Scientist: The target is Cytoplasmic protein.

Target sequence: MESESAIPDYIAAHKHCKNHRTEIENSELCGCFYCLSIFPPNEIDDWCNDGATAVCKCSIDSIIGSASGYPITKEFLLLMKNNWFGNA

Starting minibinder: QSFREFILKKEPNISEDELEKAMFQGRSFMRLVDRRMKELGLSSKKEKIEAAKAVSKEHPEIIYARLYILYLKQ

Predicted structure:
């Protein structure tokens, strides 16, 4: 009997914060799971990895876009933050 | 030597999930340190280590910052 548990959404969403310029450009809304800010993609003014990865104004490459299929809400971003940062 | 390799040397039994977290936190920390260095107009390794210590104190949410500082010192 194999475990039926899947990777939680807030872990699975992490791959959508890198090499994602097209996804960001197709998104209606973006969010940063470090500083928890939410904004439209046209407010992004910094990119790394040869322009492929969005960087937040807070300096962290932790932006996901709504085109990823994950909810861009304070609640979801906080779940991501608590998983990727914070106390062990 | 990459930070990934350094982590594996220090924590050879680290899980893949925790390793991914440590690497992401290391990159995040590096960005904050680089911002501090740029804001202060600094460039030397010694200055970078001192800036990293200050940034680490300001960001307790970056658990792996202290491990990254050890990496910078080697």
């Amino acid at each position: 009997m194999e475990s039926e548990s899947a990777i939680p959404d807030y872990i699975a969403a992490h791959k959508h914060c890198k090499n994602h310029r097209t996804e960001i450009e197709n998104s209606e809304l973006c969010g940063c799971f470090y500083c928890l800010s939410i904004f439209p993609p046209n407010e992004i003014d910094d990119w790394c990895n040869d322009g492929a990865t969005a960087v937040c104004k807070c300096s962290i490459d932790s932006i996901i876009g709504s085109a990823s299929g994950y909810p861009i809400t304070k609640e979801f971003l906080l779940l991501m933050k608590n998983n990727w940062f914070g106390n062990a | 030597q990459s930070f990934r390799e350094f982590i594996l040397k220090k924590e050879p039994n680290i899980s893949e999930d925790e390793l991914e977290k440590a690497m992401f936190q290391g990159r995040s920390f590096m960005r904050l340190v680089d911002r501090r260095m740029k804001e202060l107009g600094l460039s030397s390794k010694k200055e970078k280590i001192e800036a990293a210590k200050a940034v680490s104190k300001e960001h307790p949410e970056i658990i792996y910052a202290r491990l990254y500082i050890l990496y910078l010192k080697q």

Colleague: All structures and binding effects here are computed, and none is measured.

Scientist: Binder Phe24 rests against target His14, Phe33, Trp84 and Phe85, and binder Leu32 against target Ile60. How do you rate Phe24His + Leu32Asn?

Colleague: Beneficial, the predictions say, so this mutant becomes the template for further swaps. His24 hydrogen-bonds to the target's His14 and Asp61 backbone, and Asn32 to its Ser59. Satisfying those polar groups may help, though either swap could be responsible.

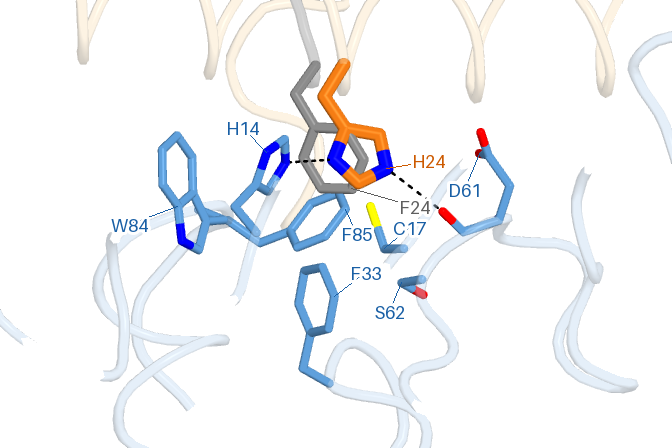
Phe24His near target His14, Phe33 and Asp61, with the old side chain gray, the new one orange and target residues blue. Here and below, any dashes link polar atoms that lie close in one sampled model; the description keeps to bonds found in a majority of the models.

Scientist: Binder Asp17 only grazes target Ile11 and Trp84. What happens with Asp17Leu?

Colleague: Predicted binding increases, and this becomes the template. Leu17 settles against both residues, whose hydrophobic surfaces probably suit it better than a carboxylate.

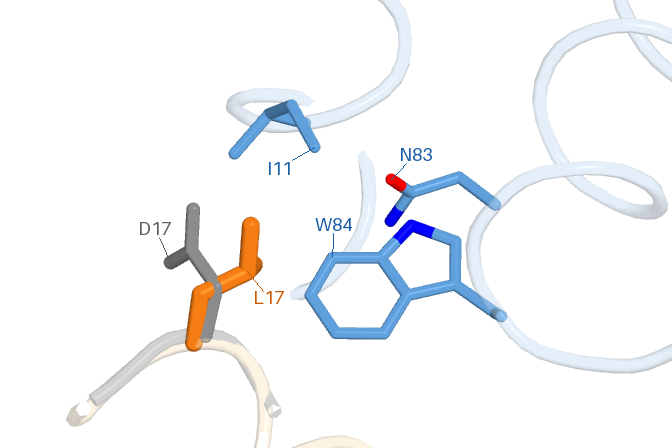
Asp17Leu beside target Ile11 and Trp84.

Scientist: Binder Arg27 forms a salt bridge with target Asp61 but lies near target Lys18, also positive. Your verdict on Arg27Ser?

Colleague: Neutral; modelled binding is flat, and the template stays. Ser27 hardly reaches Asp61. Losing an attraction and a repulsion together may even out.

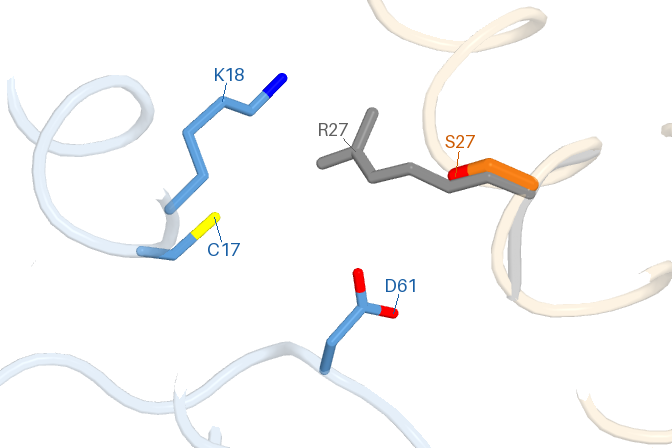
Arg27Ser with target Lys18 and Asp61.

Scientist: Binder Arg31 touches the target's Cys48 and Val55, hydrogen-bonds to its Ser59 backbone and pairs with its Asp61. Binder His59 hydrogen-bonds to target Tyr34. Rate Arg31Trp + His59Trp.

Colleague: Harmful, by prediction. Trp31 lies against target Asp46, Cys48, Val55 and Ser59, while Trp59 meets target Tyr34, Ser59, Ile60 and the Cys58 backbone. The new packing probably cannot replace the lost salt bridges and hydrogen bonds, but neither swap can be singled out.

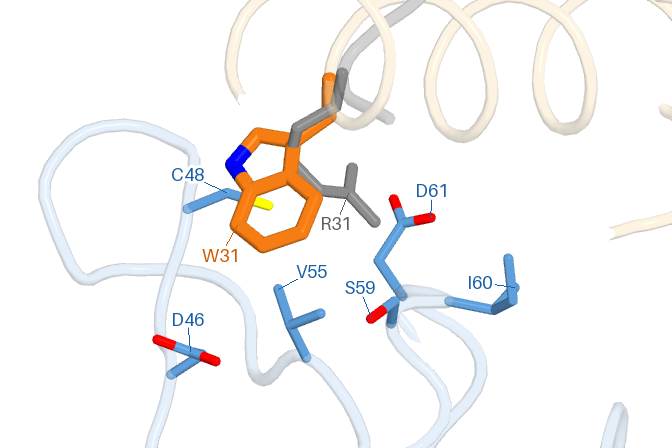
Arg31Trp among target Asp46, Cys48, Val55 and Asp61.

Scientist: Ile62, in a binder loop, leans on target Tyr34. What does Ile62Phe do?

Colleague: Predicted binding decreases sharply. The ring also reaches target Ile60 and Phe85, but binder Arg31 and Asn32 lose their hydrogen bonds to the target's Ser59 backbone. Its bulk may disturb the fit nearby.

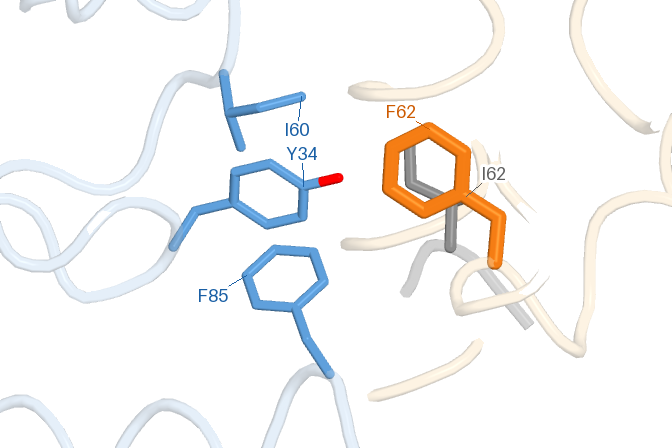
Ile62Phe beside target Tyr34, Ile60 and Phe85.

Scientist: Binder Lys21 contacts the target's Trp84 and Asn83 backbone, and binder His24 contacts target His14, Phe33 and Asp61. Your verdict on Lys21Arg + His24Arg?

Colleague: Very unfavourable; computed binding falls steeply. Arg21 keeps the same partners, and Arg24 retains the hydrogen bonds while adding a salt bridge to Asp61. Binder Ser28 loses its own bond to that aspartate, but the contacts don't readily explain so large a drop.

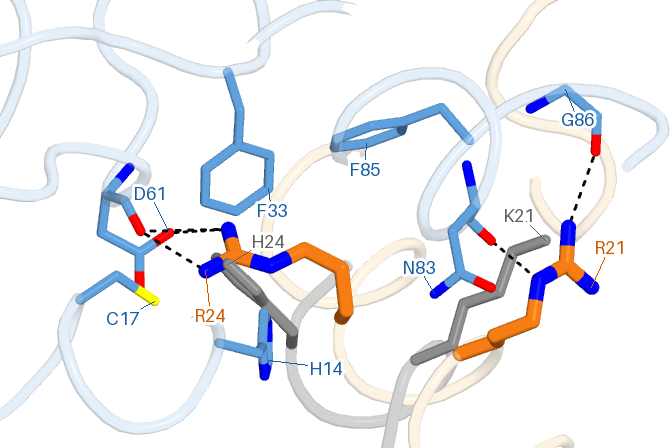
Lys21Arg + His24Arg with target His14, Phe33, Asp61 and Asn83.

Scientist: Glu61, in the binder loop, pairs with the target's Lys81 and hydrogen-bonds to its Tyr34 and Gly86. How would you rate Glu61Arg?

Colleague: Neutral in the predictions, so Glu61 stays. Arg61 sits near the like-charged Lys81, but hydrogen-bonds to the target's Asn82 and the backbones of its Phe85 and Gly86, which may compensate.

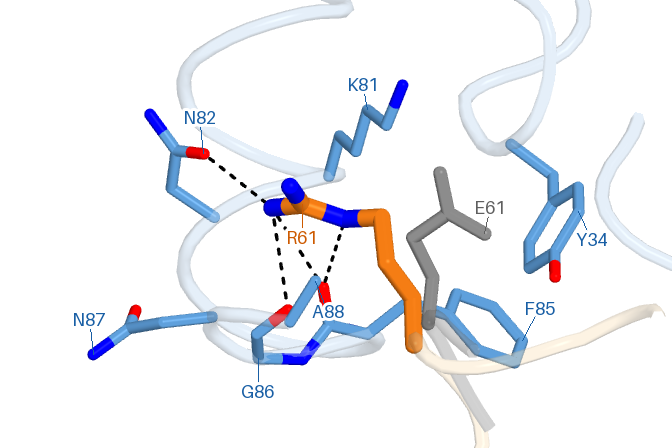
Glu61Arg near target Lys81, Asn82, Phe85 and Gly86.

Scientist: Binder His24 hydrogen-bonds to target His14 and Asp61, while binder Ile63 just brushes target Gly86. What happens with His24Phe + Ile63Phe?

Colleague: Binding is expected to decrease greatly. Phe24 lies among the target's aromatic rings without those bonds, and Phe63 meets target Gly86 and Asn87. The missing bonds may matter, though this pair cannot apportion the loss.

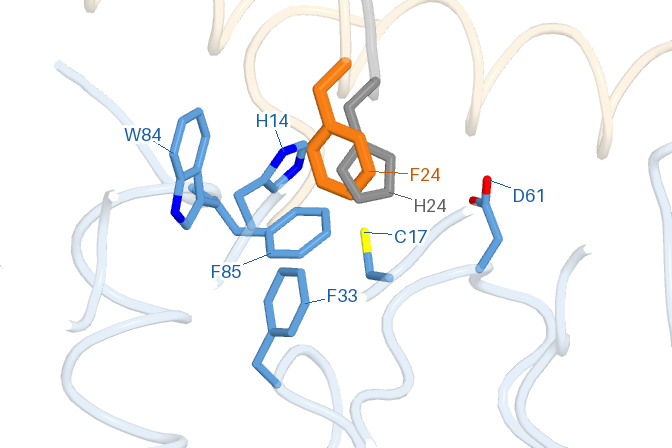
His24Phe among target His14, Phe33, Trp84 and Phe85.

Scientist: Binder Arg31 has that salt bridge to target Asp61. What verdict does Arg31Glu get?

Colleague: Strongly unfavourable; predicted binding goes far down. The mutant cannot be placed reliably on the target, so its contacts are unknown. A negative charge facing Asp61 plausibly turns attraction into repulsion.

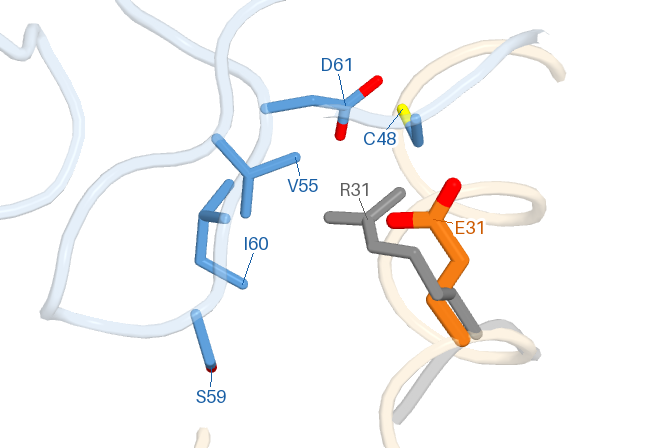
Arg31Glu overlaid on the template's pose, with target Cys48, Val55 and Asp61.

Scientist: Binder Glu20 rests on target His14 and Trp84, and binder Glu61 engages target Tyr34, Lys81 and Gly86. Rate Glu20Lys + Glu61Tyr.

Colleague: Very harmful, as modelled. Lys20 finds no lasting partner, and Tyr61 lies against target Cys48, away from the old contacts. That suggests a shifted pose, which either swap might cause.

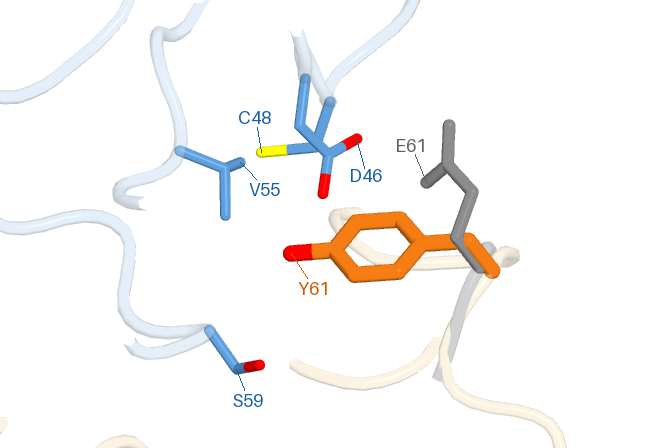
Glu61Tyr near target Asp46, Cys48 and Val55, with the old binder overlaid on the new pose.

Scientist: Binder Leu17 sits against target Ile11 and Trp84. If Leu17Ala goes in, what happens?

Colleague: Predicted binding decreases. Ala17 only skims Trp84, its methyl group probably too short to cover this hydrophobic patch.

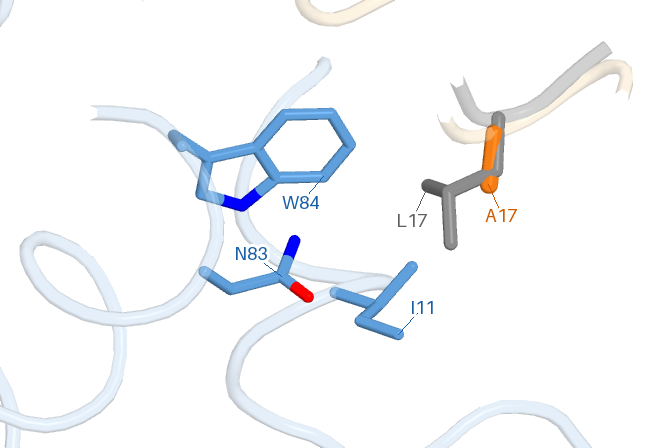
Leu17Ala next to target Ile11 and Trp84.

Scientist: Binder Asn32 hydrogen-bonds to the side chain and backbone of target Ser59. Your verdict on Asn32Leu?

Colleague: Neutral; computed binding is level, and Asn32 stays. Leucine returns to target Ile60, apparently trading hydrogen bonds for packing of similar worth.

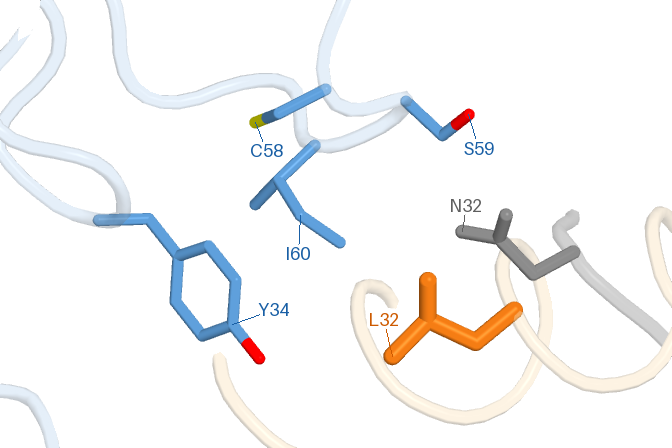
Asn32Leu beside target Ser59 and Ile60.

Scientist: Binder Glu20 touches target His14 and Trp84, and binder Arg31 spans target Cys48, Val55, Ser59 and Asp61. How do you rate Glu20Lys + Arg31Lys?

Colleague: Severely harmful, by prediction, with no dependable pose to inspect. Lysine may fail to reproduce arginine's broad hydrogen-bonding group, but Glu20Lys also appears in another much poorer mutant, so the cause is unresolved.

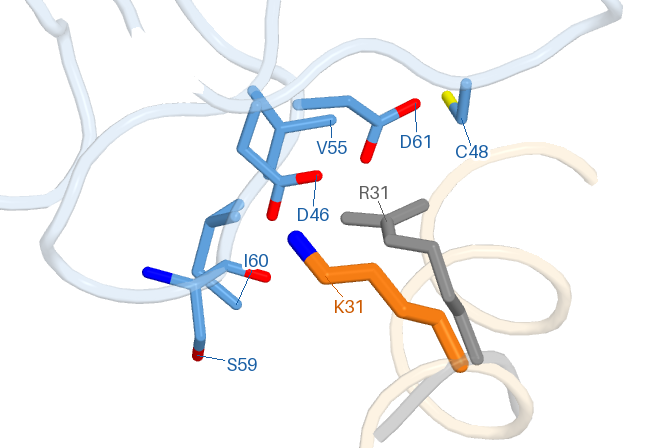
Arg31Lys overlaid on the template's pose, with target Cys48, Ser59 and Asp61.

Scientist: Binder His24 bonds to the target's His14 and Asp61 backbone. What happens with His24Phe alone?

Colleague: Modelled binding decreases. Phe24 touches target His14, Phe33, Trp84 and Phe85, but cannot make those hydrogen bonds. With Asn32Leu neutral, this points to His24 as the source of the first mutant's gain. The drop is milder than with His24Phe + Ile63Phe, suggesting that Phe63 adds a cost there.

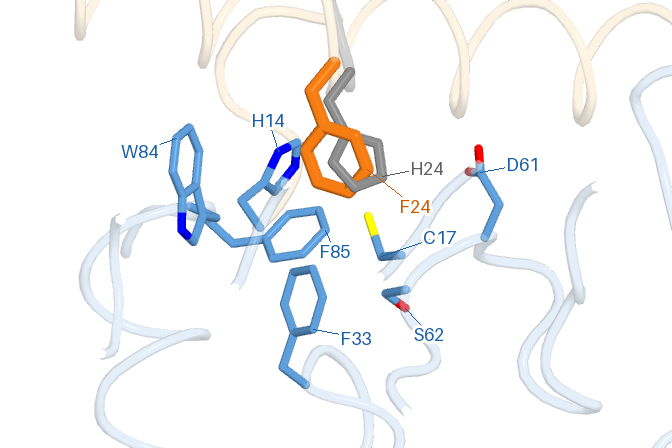
His24Phe with target His14, Phe33, Asp61 and Trp84.

Scientist: Binder Ile62 contacts target Tyr34. What is the verdict on Ile62Val?

Colleague: Neutral; predicted binding is flat, so Ile62 remains. Val62 touches target Tyr34 and Phe85, although binder His59 and Glu61 lose their hydrogen bonds to Tyr34. The loop seems to accommodate a small branched residue more easily than phenylalanine.

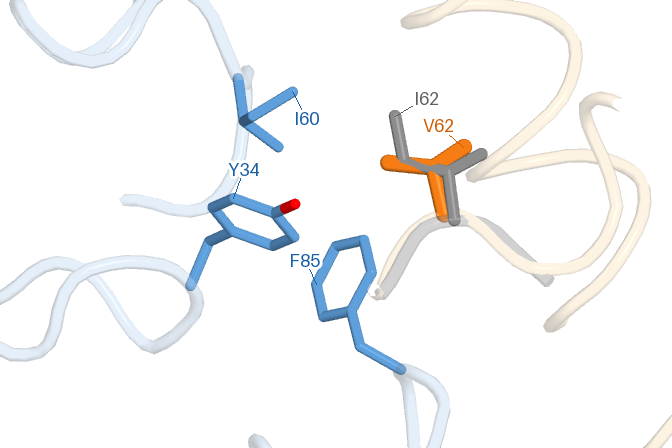
Ile62Val near target Tyr34, Ile60 and Phe85.

Scientist: Binder Arg27 pairs with target Asp61, and binder Asn32 bonds to target Ser59. Rate Arg27Phe + Asn32His.

Colleague: Very harmful, the predictions say. Phe27 has no stable contact, while His32 hydrogen-bonds to the target's Tyr34 and touches its Ile60. Both positions tolerate another swap, so the lost bonds alone are a weak explanation. The rings may fit poorly, or the losses may compound.

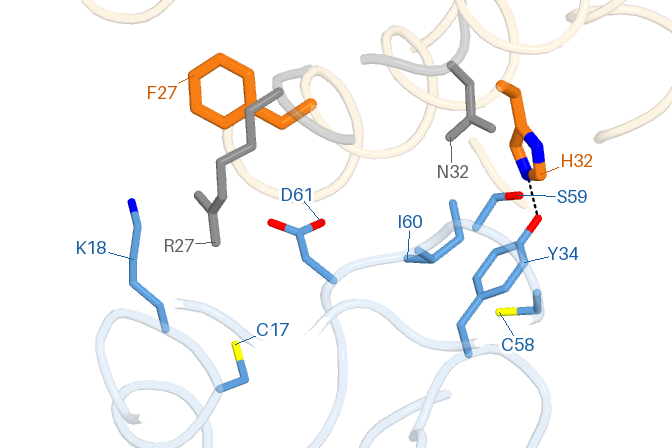
Arg27Phe + Asn32His with target Lys18, Tyr34, Ile60 and Asp61.

Scientist: Binder Leu17 covers target Ile11 and Trp84. What does Leu17Val do?

Colleague: Binding is expected to stay put, and the template keeps leucine. Val17 reaches both residues, so a branched hydrophobic side chain seems sufficient where alanine and aspartate fall short.

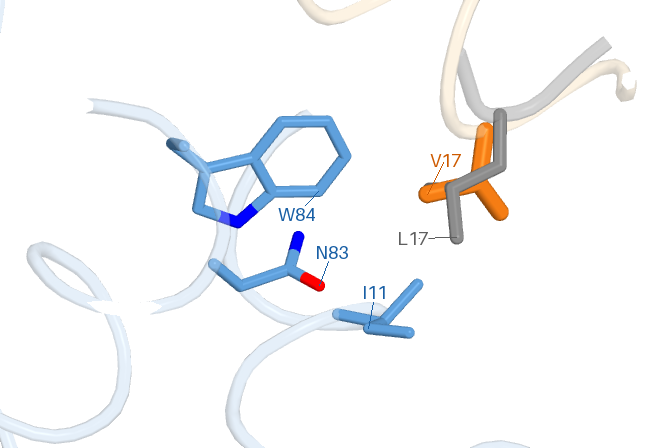
Leu17Val beside target Ile11 and Trp84.

Scientist: Binder His59 hydrogen-bonds to target Tyr34. Your verdict on His59Val?

Colleague: Neutral; modelled binding holds level, and His59 stays. Val59 makes only glancing contact with target Tyr34, Ser59 and Ile60. The backbone of binder Glu61 gains a hydrogen bond to Tyr34, perhaps making up the difference.

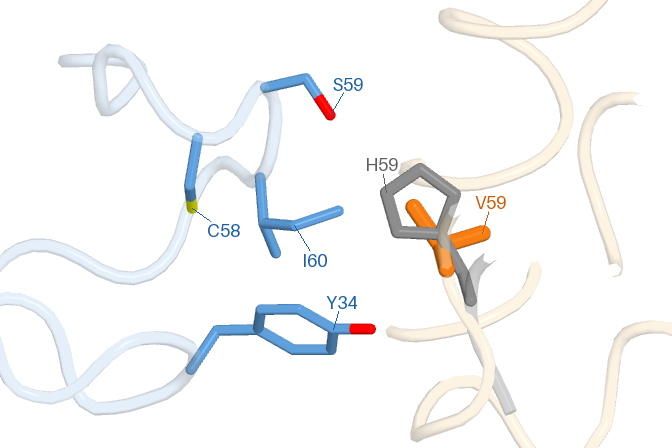
His59Val near target Tyr34, Ser59 and Ile60.

Scientist: Ser56, in the binder's third helix, has no consistent contact with the target. How do you rate Ser56Lys?

Colleague: Neutral, as computed, and it isn't carried forward. Lys56 finds no regular partner either, probably because the position lies outside the interface.

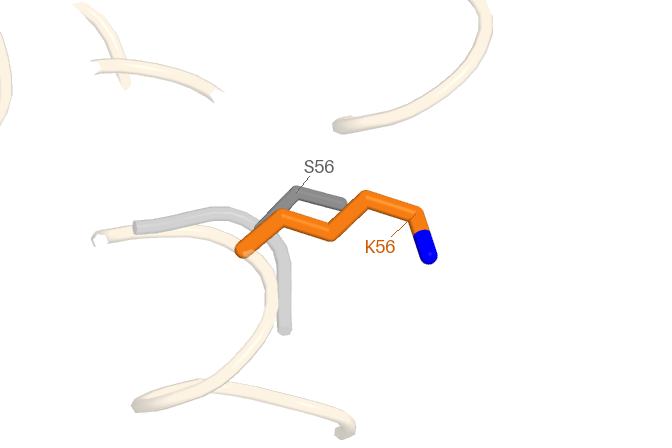
Ser56Lys, with no target residue close enough to draw.

Scientist: Which design comes out best overall?

Colleague: The template carrying Asp17Leu + Phe24His + Leu32Asn. It is predicted to bind better than the start, and its interface is modelled with confidence.

Final sequence: QSFREFILKKEPNISELELEKAMHQGRSFMRNVDRRMKELGLSSKKEKIEAAKAVSKEHPEIIYARLYILYLKQ

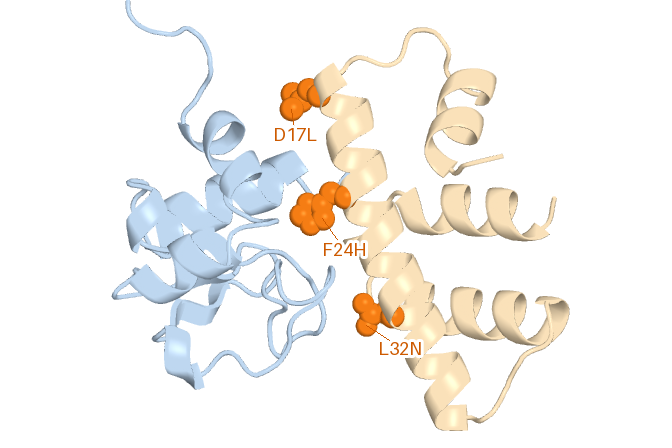
The whole final complex, with the target pale blue, the binder pale orange and the side chains changed by Asp17Leu + Phe24His + Leu32Asn as orange spheres.

Scientist: So what does this target want from a binder?

Colleague: The predictions favour an interface carried mainly by the binder's second helix. Position 17 does best with a branched hydrophobic residue, leucine or valine, against target Ile11 and Trp84. Position 24 prefers histidine, which combines ring packing with hydrogen bonds to the target's His14 and Asp61 backbone. Position 31 favours arginine, paired with that same aspartate.

Binder Glu20, Lys21 and Gln25 add contacts around target Trp84, and the binder loop meets target Tyr34, with isoleucine or valine at position 62. There is some freedom elsewhere in the binder: taken singly, Ser27, Leu32, Lys56, Val59 and Arg61 leave predicted binding about the same.

The predictions argue against alanine or aspartate at binder position 17, phenylalanine at 24, and especially glutamate at 31 or phenylalanine at 62. Lysine at 20, arginine at 24, lysine or tryptophan at 31, and new rings at 27, 32, 61 or 63 also call for caution, though the evidence against them comes only from paired swaps.